A nanobody against GrpE, mutation by mutation

The starting design was a 123-residue nanobody that did not settle into any reliable position on its target, the protein GrpE from Actinomycetes. All structures here were modelled, and the effects on binding were estimated from them without any experimental test.

Target sequence: MNKERLEITEPALRRLLEERTADLQRVKAEYDNYRKQVRRDRMAVREIAVANVLRALLPVLDAVDRMCVHEPITPGPNDVTDALHTQLGALGLQSFGEKGDAFDPAFHDAVAHHVSSDADRLTCSQVLRLGYRVGDHLLRPAHVEVTGPPRPDGNPRPGLGTGS

Starting nanobody: QVQLVESGGGLVQPGGSLRLSCAASGRGFLIYMINWVRQPPGKGLEWVSGIGFTPAQAVYADSVEGRFTIIRDNDKKMVYLQMTSLKTEDTAVYYCAKDTGGRREDGEFFRSEGQGTQVTVSS

Residues are numbered sequentially along each chain, not by an antibody scheme.

1. The first mutation, T100K, put a long, positively charged side chain into the binder's CDR3 loop, where Thr100 had no assignable partners. The variant was predicted to bind more weakly than the start. Its placement was also uncertain, so no contact could explain the loss, and Thr100 stayed.

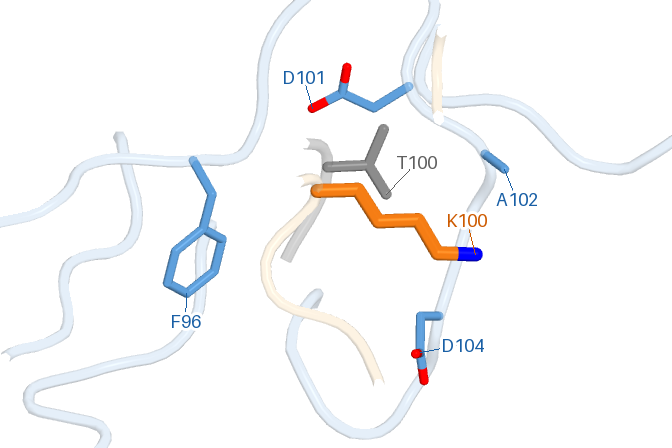
T100K beside target Phe96, Asp101, Ala102 and Asp104, with the old side chain in gray, the new one in orange and target residues in blue. These views use one predicted model apiece and draw its polar contacts as dashes; some don't hold up in repeat predictions, and the text doesn't count them.

2. F109T exchanged an aromatic ring later in CDR3, likewise without defined contacts, for a small polar group. Predicted affinity was essentially unchanged. The nanobody still lacked a dependable pose, which left the ring's role open, and the start remained the working design.

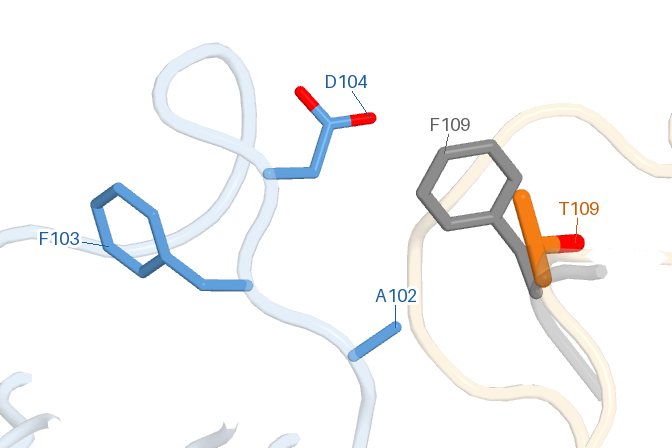
F109T with target Ala102, Phe103 and Asp104.

3. G102D added a carboxylate at Gly102, a CDR3 residue whose target neighbours were undefined. This variant scored below the working design. Aspartate both adds charge and restricts the backbone, but with no trustworthy complex, neither could be singled out as the cause.

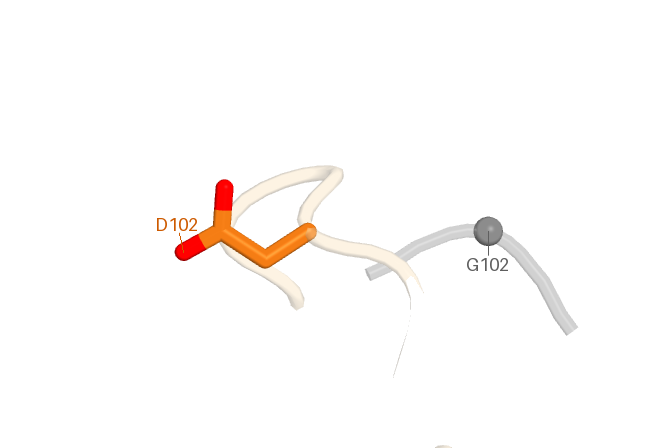
G102D, with the old binder laid onto the new pose and no target residue close enough to draw.

4. F109I returned to the binder's Phe109, still unplaced, with a branched aliphatic side chain. Predicted affinity fell, and the docking stayed unresolved. Since threonine had been tolerated, simple loss of the ring or of hydrophobic bulk seemed an unlikely explanation.

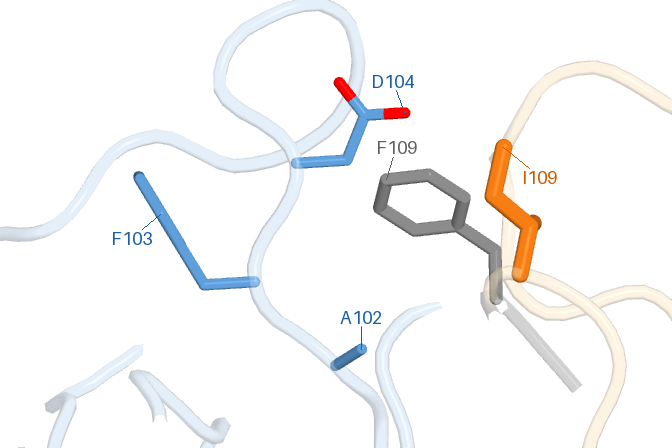
F109I with target Ala102, Phe103 and Asp104.

5. In CDR1, I31S replaced Ile31, which had no established contacts, with a small hydroxyl-bearing residue. The variant came out behind in the prediction and was dropped. Losing nonpolar surface may have mattered, although the model was too uncertain to show where.

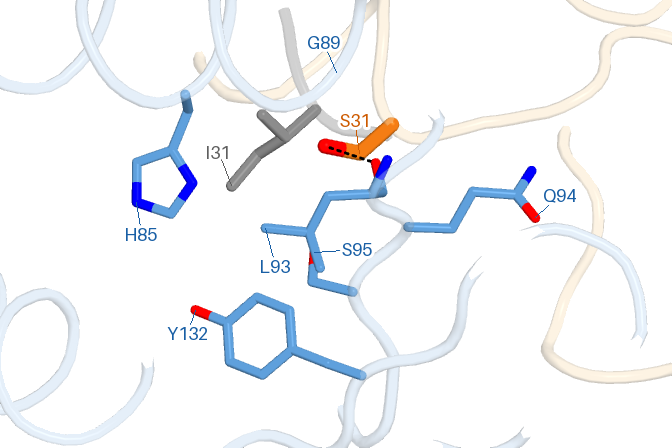
I31S among target His85, Gly89, Leu93, Gln94, Ser95 and Tyr132.

6. F53Y added a hydroxyl to Phe53 in CDR2, another residue without a definite place on the target. The variant was predicted to bind more tightly and became the working design. The nanobody now had a well-defined pose, with Tyr53 lying against Thr86, Gly89 and Ala90 on a target helix. Glycine and alanine leave room for a ring to approach a helix closely, and tyrosine's polar tip may have suited the edge of this patch, though no specific hydrogen bond accounted for the gain.

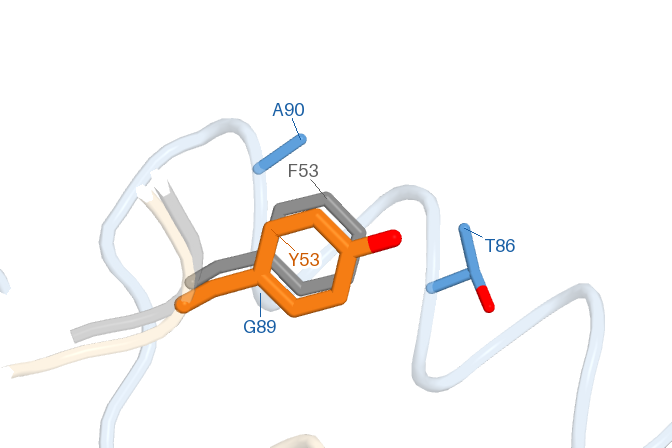
F53Y against target Thr86, Gly89 and Ala90.

7. R27L removed the charge from Arg27 in CDR1, which rested against target Cys68 and Ile73 and hydrogen-bonded to Asn78. Predicted affinity fell relative to the working design. The pose became uncertain again, perhaps because leucine offered neither arginine's reach nor its hydrogen-bond donors.

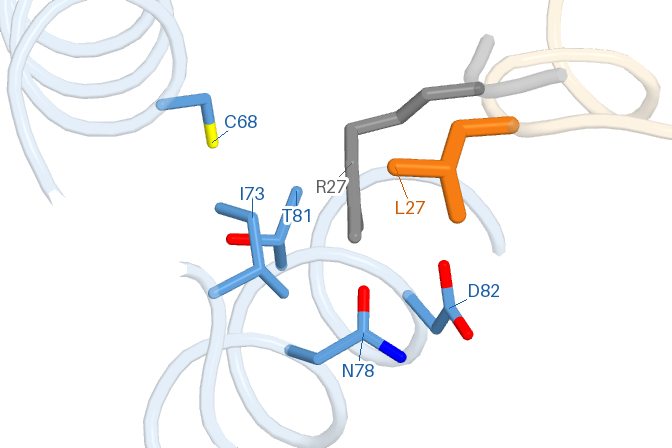
R27L near target Cys68, Ile73, Asn78, Thr81 and Asp82.

8. G102S gave a small polar side chain to the binder's Gly102, which now grazed target Phe107 and Arg133. The variant scored about level with the working design and was not kept. Ser102 packed against target Asp104 and formed a hydrogen bond with it, but that bond may only have repaid the cost of displacing water or constraining the loop.

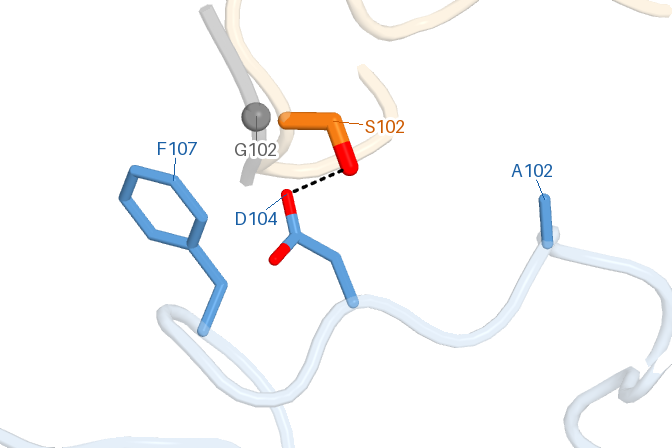
G102S beside target Ala102, Asp104 and Phe107.

9. Q57E turned an amide into an acid at Gln57, a CDR2 residue in light contact with target Gly89 and Gly92. The result was expected to be a weaker binder. It could not be placed reliably; one plausible reason is that a glycine-lined surface offered nothing to compensate a negative charge.

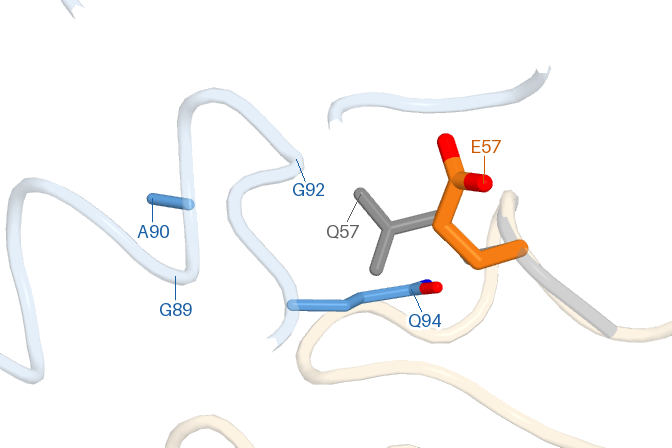
Q57E laid onto the earlier design's pose, with target Gly89, Ala90, Gly92 and Gln94.

10. G101N introduced a side chain at Gly101, where CDR3 brushed past target Phe96, Phe107 and Arg133. This variant came out behind in the prediction. Its binding mode was ill defined, suggesting that the loop needed either glycine's small size or its backbone freedom here.

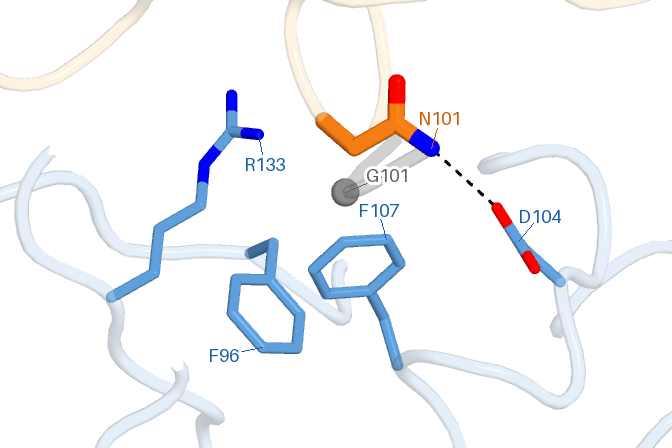
G101N with target Phe96, Asp104, Phe107 and Arg133.

11. Q57L put a hydrophobic residue in place of the binder's Gln57, at its glancing contact with target Gly89 and Gly92. Predicted affinity fell sharply, and no dependable pose remained. With both glutamate and leucine disfavored, the neutral amide appeared to matter, although its sparse contacts did not explain so large an effect.

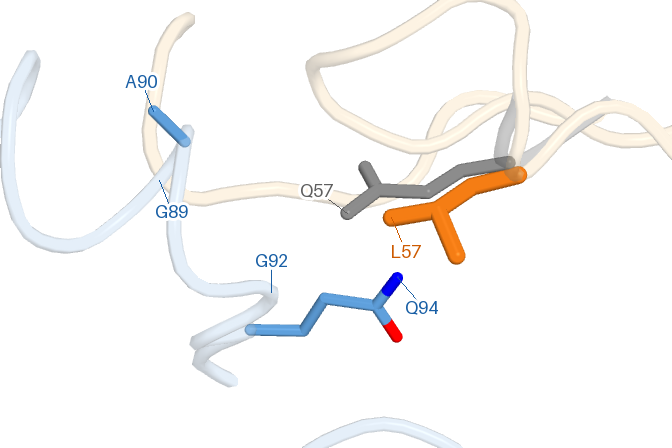
Q57L laid onto the earlier design's pose, with target Gly89, Ala90, Gly92 and Gln94.

12. R111N shortened Arg111, near the end of CDR3, which lay against target Gly100 and hydrogen-bonded to its backbone. Predicted binding hardly changed. Asn111 kept the packing but lost the hydrogen bond, so that bond probably contributed little at this stage. The working design retained arginine.

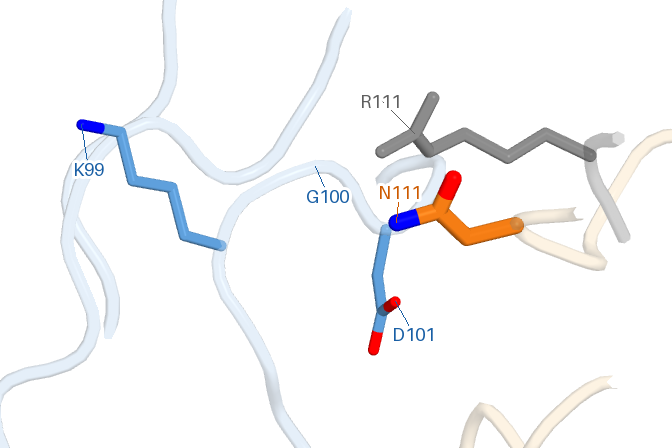
R111N beside target Lys99, Gly100 and Asp101.

13. Y53D substituted a short acid for the binder's Tyr53, whose ring covered target Thr86, Gly89 and Ala90. The variant scored far below the working design. The nanobody lost its defined position, presumably because aspartate could not cover the same surface and brought a charge to an uncharged patch.

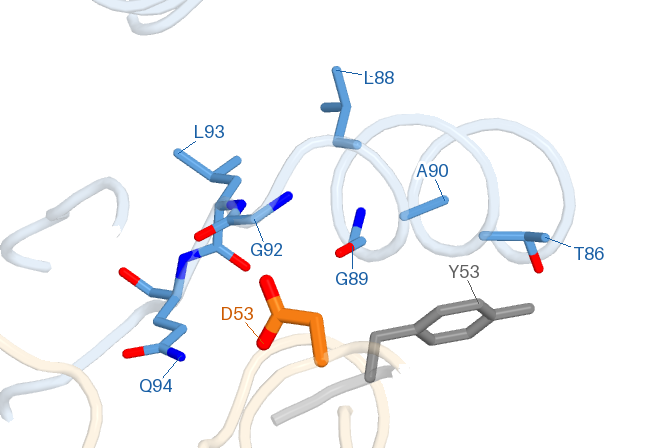
Y53D laid onto the earlier design's pose, with target residues including Thr86, Gly89 and Ala90.

14. K98Y placed an aromatic ring at the base of CDR3, where the binder's Lys98 packed against target Glu98 and formed a salt bridge with it. This variant was predicted to bind much more weakly. Its placement was unreliable, and the likeliest cause was loss of the charge pair, though the ring's bulk could also have disturbed the loop.

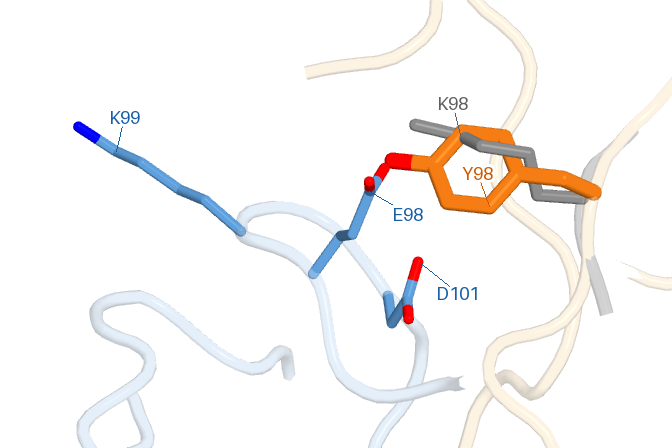
K98Y laid onto the earlier design's pose, with target Glu98, Lys99 and Asp101.

15. L30A trimmed Leu30 in CDR1, which leaned on target His85, to a methyl group. Predicted affinity rose substantially, and the mutation joined F53Y in the working design. Ala30 still touched His85, while the backbone of the binder's Ile31 gained a hydrogen bond to target Ser95 and the binder's Tyr32 stopped packing against that serine. The smaller side chain probably let CDR1 settle where its backbone could pair with the target strand.

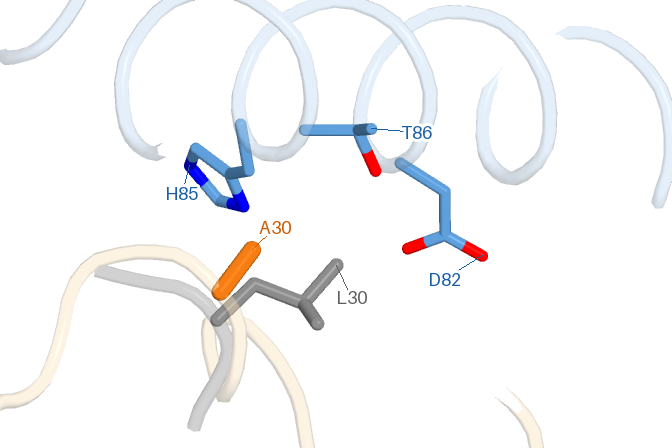
L30A beside target Asp82, His85 and Thr86.

16. Y32T put a short, branched residue at the binder's Tyr32, which hydrogen-bonded to target Glu98. The variant came out ahead in the prediction and was carried forward. Thr32 only skimmed target Ser95, but neighbouring Ile31 gained packing against target Leu93. Two other contacts disappeared: binder Arg27 left target Ile73, and binder Glu108 lost a backbone hydrogen bond to target Arg121. Better seating of Ile31 may have outweighed those losses.

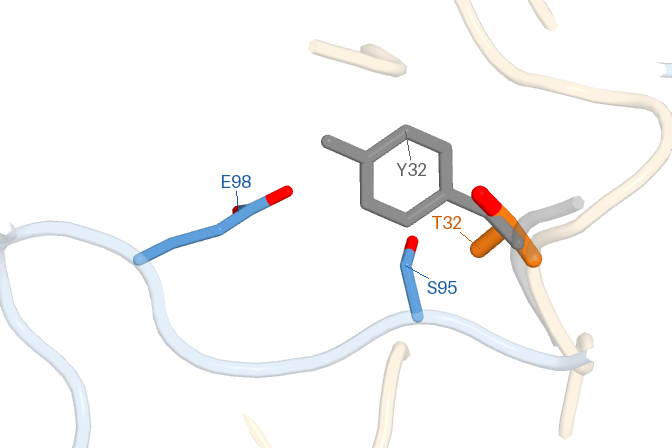
Y32T with target Ser95 and Glu98.

17. Y53F took the hydroxyl back off the binder's Tyr53, which still sat on target Thr86, Gly89 and Ala90. The variant was expected to be a far weaker binder than the working design. The pose shifted, and Phe53 retained only the Gly89 contact. Binder Lys77 gained a salt bridge to target Asp82, but Arg103 and Phe109 in CDR3 both came away from target Asp104, breaking the Arg103 salt bridge. The hydroxyl thus seemed to help orient the whole nanobody, and tyrosine stayed.

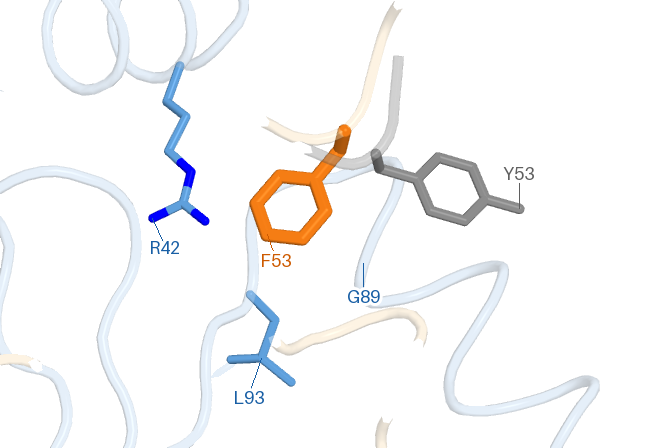
Y53F, with the old binder laid onto the new pose, near target Arg42, Gly89 and Leu93.

The best design was variant 16, which combined L30A, Y32T and F53Y. It was predicted to bind far more tightly than the start, and its interface was modelled with confidence.

Final nanobody: QVQLVESGGGLVQPGGSLRLSCAASGRGFAITMINWVRQPPGKGLEWVSGIGYTPAQAVYADSVEGRFTIIRDNDKKMVYLQMTSLKTEDTAVYYCAKDTGGRREDGEFFRSEGQGTQVTVSS

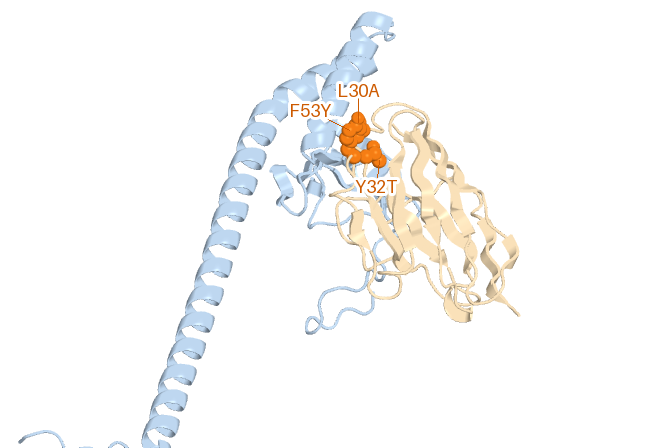
The final complex, with the target in pale blue, the binder in pale orange and the side chains of Ala30, Thr32 and Tyr53 as orange spheres.

Taken together, the predictions favored close packing on the target's helix and adjoining strand, with charge pairing alongside. On the helix, binder position 53 called for tyrosine over target Thr86, Gly89 and Ala90, and neither phenylalanine nor aspartate could stand in. In CDR1, small residues at 30 and 32 were preferred around a hydrophobic Ile31, which contacted target His85, Leu88 and Leu93 and paired backbone to backbone with Ser95. The binder's Arg27 and Met33 extended this surface to target Cys68 and Gln94, respectively.

The target's acidic loop was matched by basic side chains in and around CDR3. In the final model, binder Lys98 paired with target Glu98, binder Arg103 with target Asp104, and binder Arg111 with target Glu98 and Asp101, although Arg111 had been replaceable earlier. The binder's Asp99 and Glu108 supplied the opposite charge for target Arg133 and Arg121, and its Phe109 lay on target Ala102 and Asp104. Among these salt bridges, only that of Lys98 was probed directly by mutation.

The predictions argued against replacing the binder's Lys98 with an aromatic ring, Arg27 with leucine, Gly101 with asparagine, or Gln57 with an acid or a hydrophobe. They gave no reward for an extra hydrogen bond from binder position 102. What they favored was a tyrosine on the helix, less bulk on either side of Ile31, and complementary charges kept in place.